# Designing a minibinder for a NifU C-terminal domain protein

The target is the NIF system FeS cluster assembly NifU C-terminal domain-containing protein from Chloroflexota.

Target sequence: MEEQLRGLIEQLSAYIETYHGGEVEYIGFDGKVVKVRLGGACLGCPLSPVTLKGWVEGTIKQFFPEIHVEEESAS

Starting binder: SMIERFRRIFERVADEEIEKVRSRLSEREIERVRRQMEGMLQILVAFYRLNGGKISLEKAEKFARFAAREIIADILANQ

Structure prediction before any mutation:
Amino acid sequence: MEEQLRGLIEQLSAYIETYHGGEVEYIGFDGKVVKVRLGGACLGCPLSPVTLKGWVEGTIKQFFPEIHVEEESAS
Amino acid sequence: SMIERFRRIFERVADEEIEKVRSRLSEREIERVRRQMEGMLQILVAFYRLNGGKISLEKAEKFARFAAREIIADILANQ
């Protein structure tokens, strides 16, 4: 599962960088929660950090309904 | 092939979702939707291969619908 999840996130990051200018970095996975770092220059920001996280999580849930996404910067 | 079937699904779903809001999209924006749907198709294809070819047509259609709605919503939000 983690291999498939990491691969999906890598493809998703490439898509987001290409079409939205953002970045998604895989940080880690504990079996239920995948942690990502969201970044990049969102000039004219079509995806705010909240929208970007929602889009990333929504996409992952299409293939892994039980997986949740958390942003690394959460303290 | 399954990949051709996925592509046909993505094309049909994109057309369906575009038609729902066609009056609010320029031709350039419609082309952007189709181009970004191709990017989403590549995500599905990559995952299909990683998952041992175990993605149903139903799941492909659900993913296509999700993708089309998100792409269109993004374009409409940034007009």
């Amino acid at each position: 599962m983690e291999e498939q999840l990491r691969g999906l996130i890598e493809q998703l990051s490439a898509y987001i960088e290409t079409y939205h200018g953002g970045e998604v970095e895989y940080i880690g996975f504990d079996g239920k929660v995948v942690k990502v770092r969201l970044g990049g220059a969102c000039l004219g920001c079509p995806l705010s950090p909240v929208t970007l996280k929602g889009w990333v999580e929504g996409t992952i849930k299409q293939f892994f309904p039980e997986i949740h996404v958390e942003e690394e910067s959460a303290s | 092939s399954m990949i051709e079937r996925f592509r046909r699904i993505f094309e049909r779903v994109a057309d369906e979702e575009i038609e729902k809001v066609r009056s609010r999209l320029s031709e350039r924006e419609i082309e952007r939707v189709r181009r970004q749907m191709e990017g989403m198709l590549q995500i599905l294809v990559a995952f299909y291969r990683l998952n041992g070819g175990k993605i149903s047509l139903e799941k492909a259609e659900k993913f296509a619908r999700f993708a089309a709605r998100e792409i269109i919503a993004d374009i409409l939000a940034n007009q």

Every structure and outcome here is a prediction, and none rests on a binding measurement.

## Round 1: L50P

What happens when proline replaces Leu50 in the binder's second helix? The variant scores about level with the start and is set aside. Leu50 rests against the target's Gly7, whereas proline finds no steady partner. Proline usually disrupts helices, so the tie suggests that little depends on this contact or on ideal helix geometry here.

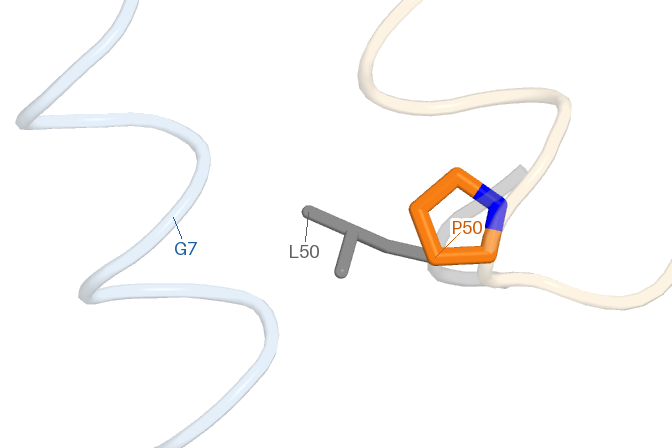
L50P beside the target's Gly7, with the old side chain in gray, the new one in orange and the target in blue. Here and below, any dashes link polar atoms that lie close in one sampled model; the description keeps to bonds found in a majority of the models.

## Round 2: A46Q

Does a longer, polar side chain at the binder's Ala46, also in helix 2, make a difference? A46Q brings neither a predicted gain nor a loss, so alanine stays. Both residues lie against the target's Gln11, and the added amide picks up no hydrogen bond across the interface.

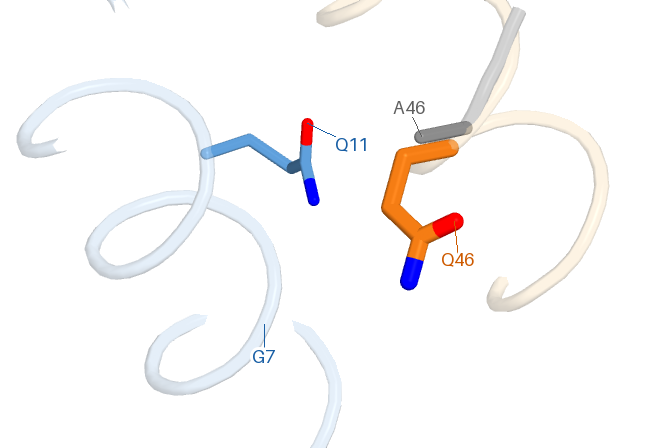
A46Q with the target's Gly7 and Gln11.

## Round 3: F63S and D74Q

How does the binder respond to F63S and D74Q in helix 3? It scores below the start, and both changes are dropped. The binder's Phe63 normally sits against the target's Thr59, Gln62 and Phe63, while its Asp74 only grazes the target's His20, Pro46 and Leu47. The variant cannot be placed reliably on the target. Losing a large aromatic surface is a plausible cause, though the two changes are not tested separately.

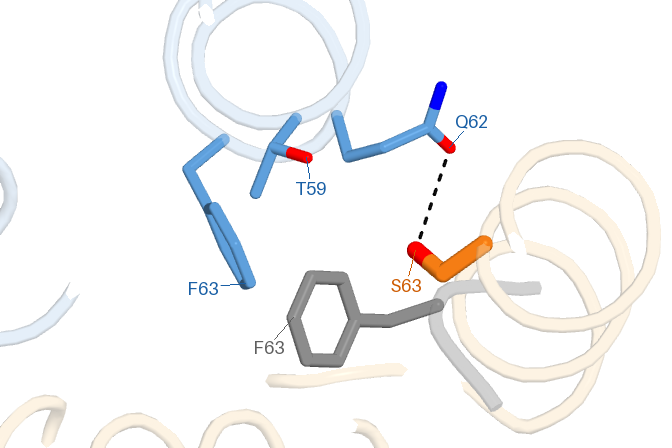
F63S with the target's Thr59, Gln62 and Phe63.

## Round 4: M40R and K59Q

What about M40R in helix 2, paired with K59Q in helix 3? The result is roughly a tie, and the start remains the best design so far. The binder's Arg40 keeps methionine's contacts with the target's Tyr15 and Trp55 and adds a hydrogen bond to Tyr15. Its Gln59, like the lysine, only skims the target. Elsewhere, binder Leu50 reaches target Gln4, but binder Phe66 loses target Gly58 and Thr59, so the effects may cancel.

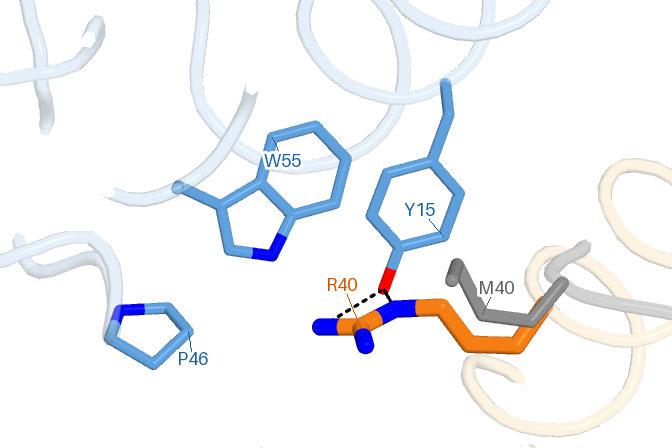
M40R with the target's Tyr15, Pro46 and Trp55.

## Round 5: M40W and A46Q

How does an aromatic ring fare at the same position, with M40W alongside A46Q? This pair also scores about even, and neither is kept. The binder's Trp40 contacts the target's Leu12, Tyr15 and Thr59 and hydrogen bonds to Tyr15, but gives up Trp55. Binder Gln46 again meets target Gln11. Position 40 seems to accept several large side chains without a clear preference.

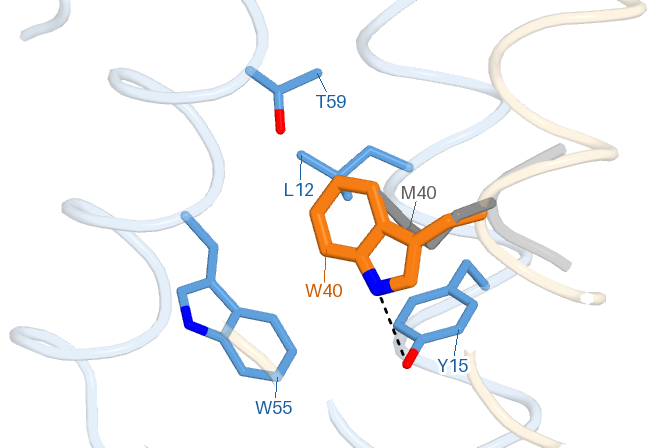
M40W among the target's Leu12, Tyr15, Trp55 and Thr59.

## Round 6: K62S and E70Q

What if two charged residues in helix 3 turn neutral, through K62S and E70Q? The pair gives a predicted gain and becomes the best design so far. Where the binder's Lys62 hardly reaches the target's Gln62, the short serine forms a hydrogen bond with it. Binder Gln70 lies against target Trp55, as the glutamate does.

Two more contacts appear: binder Lys59 with target Phe63, and binder Ile71 with target Trp55. The helix may settle better against this aromatic surface with fewer charges, but neither change can take the credit alone.

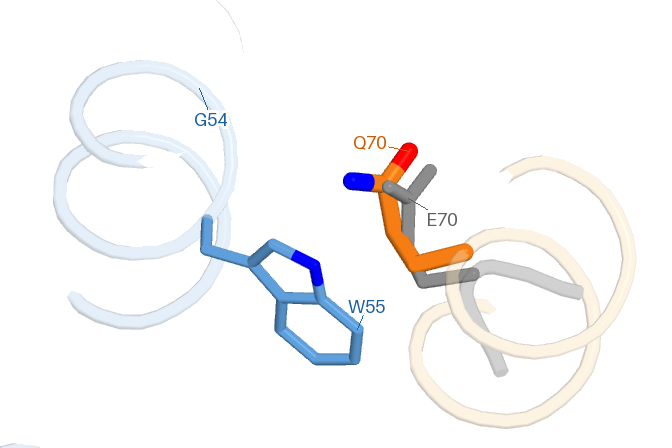
E70Q with the target's Gly54 and Trp55.

## Round 7: I43M and F63R

What follows from I43M in helix 2 and F63R in helix 3? The predicted loss is large, and both are discarded. Beforehand, the binder's Ile43 nestles against the target's Gln11, Leu12 and Tyr15, and its Phe63 covers the target's Thr59, Gln62 and Phe63. Afterward, the modelled complex is too uncertain to show contacts. A charge may suit that aromatic contact poorly, although methionine could share the blame.

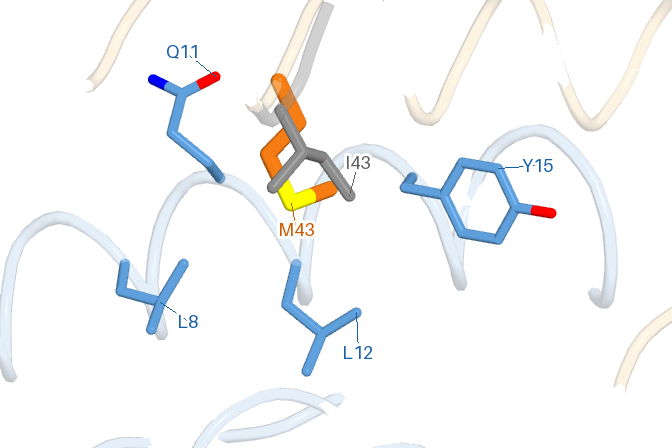
I43M, with the variant laid onto the earlier design's pose, near the target's Leu8, Gln11, Leu12 and Tyr15.

## Round 8: I43Y and A46H

How do two rings on neighboring turns of helix 2, I43Y and A46H, work out? They score far below the best design so far and are not kept. The binder's Ile43 and Ala46 both contact the target's Gln11, and the variant has no dependable placement. The helices may run too close together here for so much added bulk.

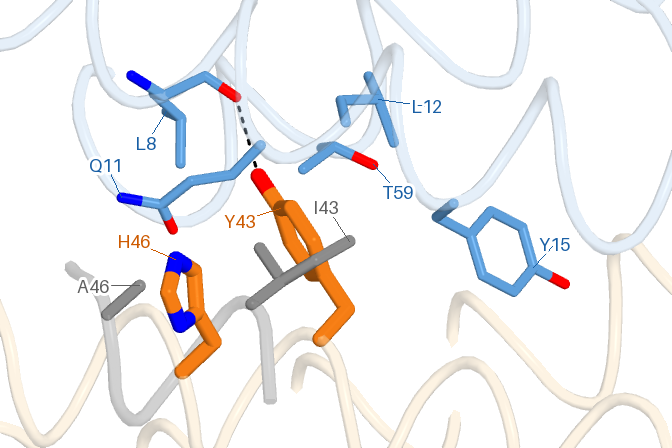
I43Y and A46H with the target's Leu8, Gln11, Leu12, Tyr15 and Thr59.

## Round 9: N51S and Q70R

Does combining N51S in helix 2 with Q70R in helix 3 shift the prediction? Hardly at all, so neither carries forward. The binder's Ser51 loses asparagine's hydrogen bond to the target's Gln4. Its Arg70 keeps target Trp55, adds Gly54 and hydrogen bonds to the backbone of target Thr51. Binder Ile55, in a loop, also meets target Phe63, yet these additions bring no net benefit.

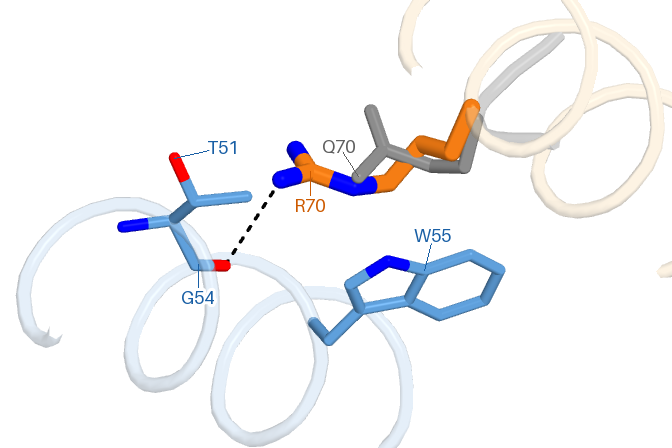
Q70R with the target's Thr51, Gly54 and Trp55.

## Round 10: Q36V and I71V

What do two valines do, Q36V in helix 2 and I71V in helix 3? They score on a par with the best design so far, which stands. The binder's Gln36 hydrogen bonds to the target's Tyr15 and leans on Tyr19; valine has no polar side-chain group and contacts target Trp55 instead. Binder Val71 retains Trp55, and binder Arg32 reaches target Pro46. The new packing may offset what is lost at the tyrosines.

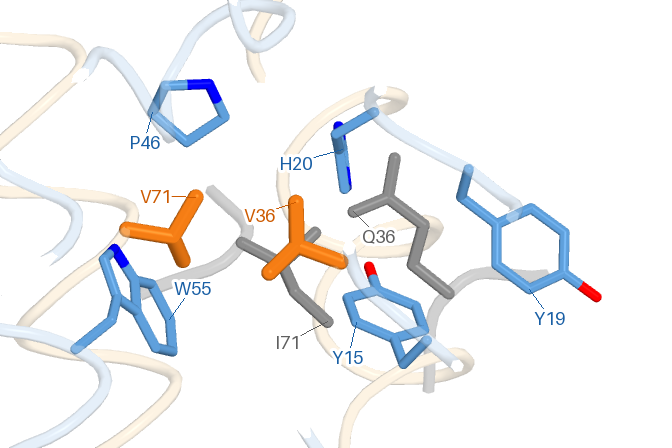
Q36V and I71V with the target's Tyr15, Tyr19, His20, Pro46 and Trp55.

## Round 11: N51T

How does threonine compare with the binder's Asn51 in helix 2? N51T scores above the best design so far and is adopted. The hydrogen bond to the target's Gln4 gives way to a glancing contact, while binder Ile55 meets target Phe63. Much the same happens in round 9 without a gain, so the contacts do not fully explain this result.

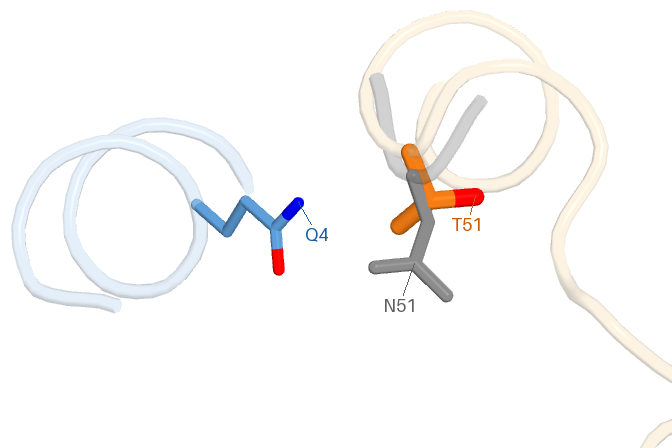
N51T beside the target's Gln4.

## Round 12: Q70R

What does Q70R do on its own? It leaves the prediction essentially unchanged, and glutamine stays. The binder's Arg70 again contacts the target's Gly54 and Trp55 and bonds to the backbone of target Thr51. Glutamine does as well with Trp55 alone, perhaps because fixing a long, flexible arginine in place costs about what its hydrogen bond returns.

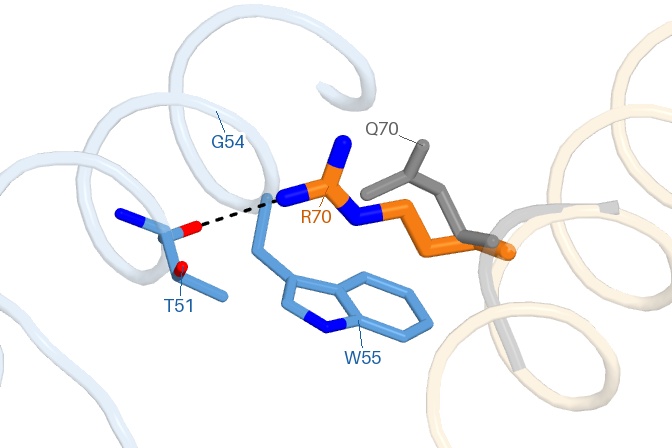
Q70R near the target's Thr51, Gly54 and Trp55.

## Round 13: Q36T and L44M

Where do Q36T and L44M, both in helix 2, leave the design? Far below the best design so far, so both are rejected. The binder's Gln36 rests on the target's Tyr19, but Thr36 merely brushes Tyr15. Likewise, binder Leu44 presses against target Phe63, which Met44 scarcely reaches. Loosening two aromatic contacts at once could explain the large predicted loss, though each change's share is unknown.

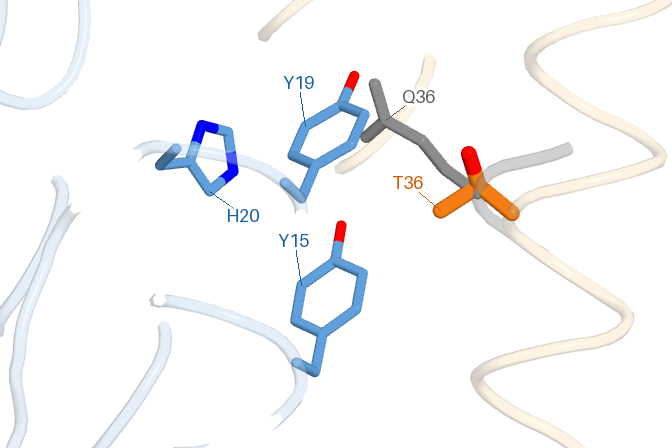
Q36T with the target's Tyr15, Tyr19 and His20.

## Round 14: I43V

What comes of trimming one carbon from the binder's Ile43? I43V yields a predicted gain and is kept. Valine holds on to the target's Gln11 but lets go of Leu12 and Tyr15, and binder Met40 now reaches Leu12. A smaller residue may let helix 2 sit more comfortably. That would fit the losses with methionine and tyrosine here, although each came with a second change.

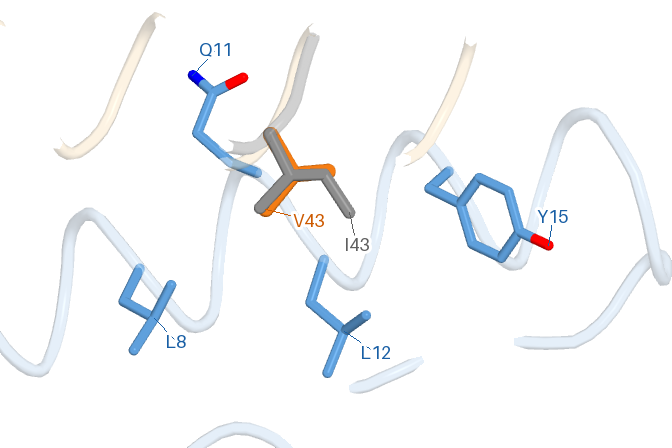
I43V with the target's Leu8, Gln11, Leu12 and Tyr15.

## Round 15: T51H

How does histidine do in place of the binder's Thr51? T51H is a predicted loss, so threonine remains. His51 both lies against the target's Gln4 and hydrogen bonds to it, where threonine makes only faint contact, and binder Val43 gains target Tyr15. These added contacts do not account for the drop.

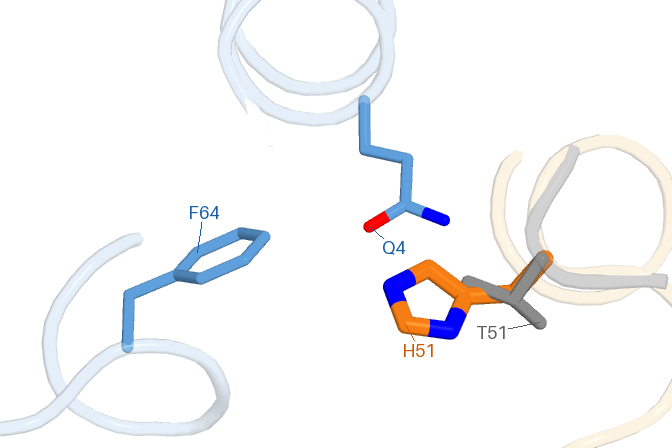
T51H with the target's Gln4 and Phe64.

## Round 16: Q36N and K59V

What is the effect of two shorter side chains, Q36N in helix 2 and K59V in helix 3? Together they score above the best design so far, and both carry forward. The binder's Asn36 preserves glutamine's hydrogen bond to the target's Tyr15 and its contacts with Tyr15 and Tyr19. Binder Val59 loses lysine's hydrogen bond to the backbone of target Gln62 but stays against target Phe63. Less flexible side chains may provide similar packing at a lower entropic cost, though either change could be responsible.

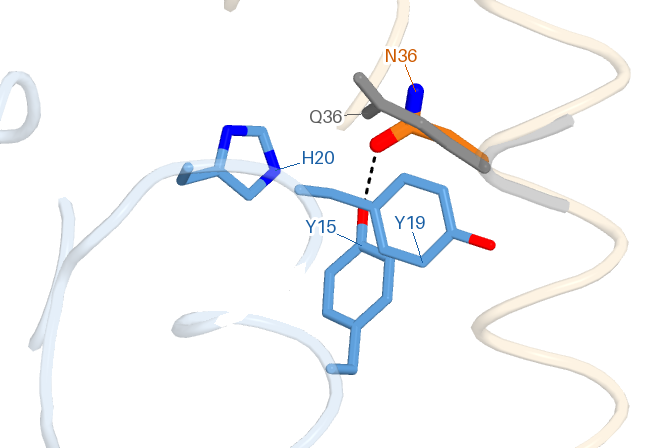
Q36N with the target's Tyr15, Tyr19 and His20.

## Round 17: G39W

What happens when the binder's Gly39, in helix 2, becomes tryptophan? G39W scores below the best design so far and is left out. Glycine sits at the edge of contact with the target's Tyr15 and Tyr19, while tryptophan spreads across both, plus Ala14 and Thr18. The contacts offer no clear reason for the loss, although the ring might strain the surrounding fit.

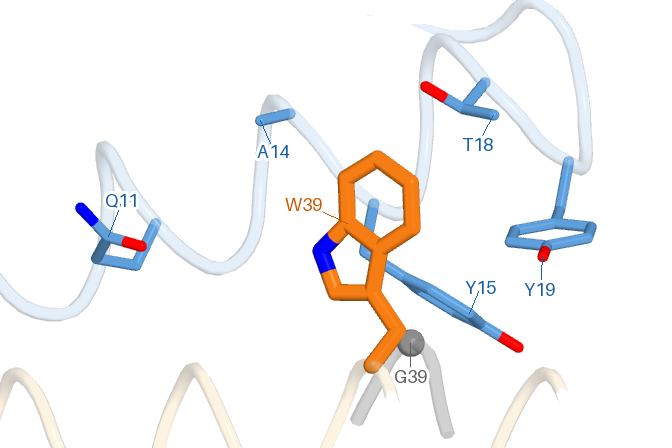
G39W with the target's Gln11, Ala14, Tyr15, Thr18 and Tyr19.

## The final design

The best design overall comes from round 16. It carries Q36N, I43V, N51T, K59V, K62S and E70Q, scores far above the start, and has a confidently predicted interface.

Final binder: SMIERFRRIFERVADEEIEKVRSRLSEREIERVRRNMEGMLQVLVAFYRLTGGKISLEVAESFARFAARQIIADILANQ

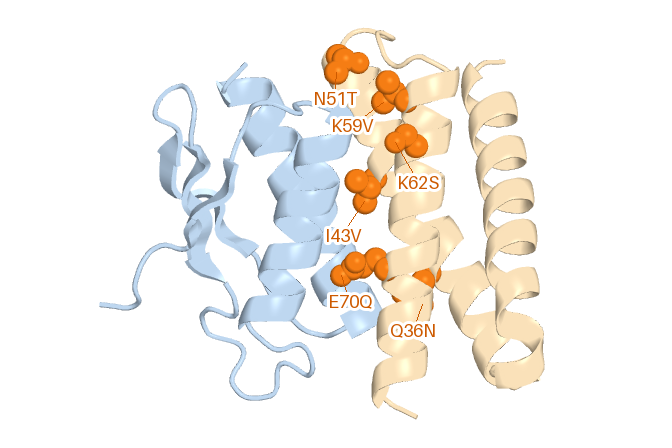
The whole final complex, with the target in pale blue, the binder in pale orange and side chains that differ from the start as orange spheres.

## What this target wants from a binder

The predictions favor hydrophobic cover for the target's aromatic residues. The binder's Leu44, Phe47, Ile55, Val59 and Phe63 gather around target Phe63. Its Met40, Phe66, Gln70 and Ile71 surround target Trp55, to which binder Asp74 adds a hydrogen bond. Both variants that replace the binder's Phe63 score lower, so an aromatic ring is the safer choice there, even though neither tests that change alone.

Elsewhere on the binder, the favored designs use compact or neutral side chains: asparagine at 36 for the target's Tyr15 and Tyr19, valine at 43 for its Gln11, serine at 62 for its Gln62, and threonine at 51. Binder positions 40, 50 and 70 appear more tolerant.

The predictions argue against bulky residues at binder positions 39, 43 and 51, and against weakening the contacts at 36 and 44 together. Extra contacts are an unreliable guide on this surface: G39W and T51H add them and bring predicted losses, while the smaller side chain of I43V brings a predicted gain.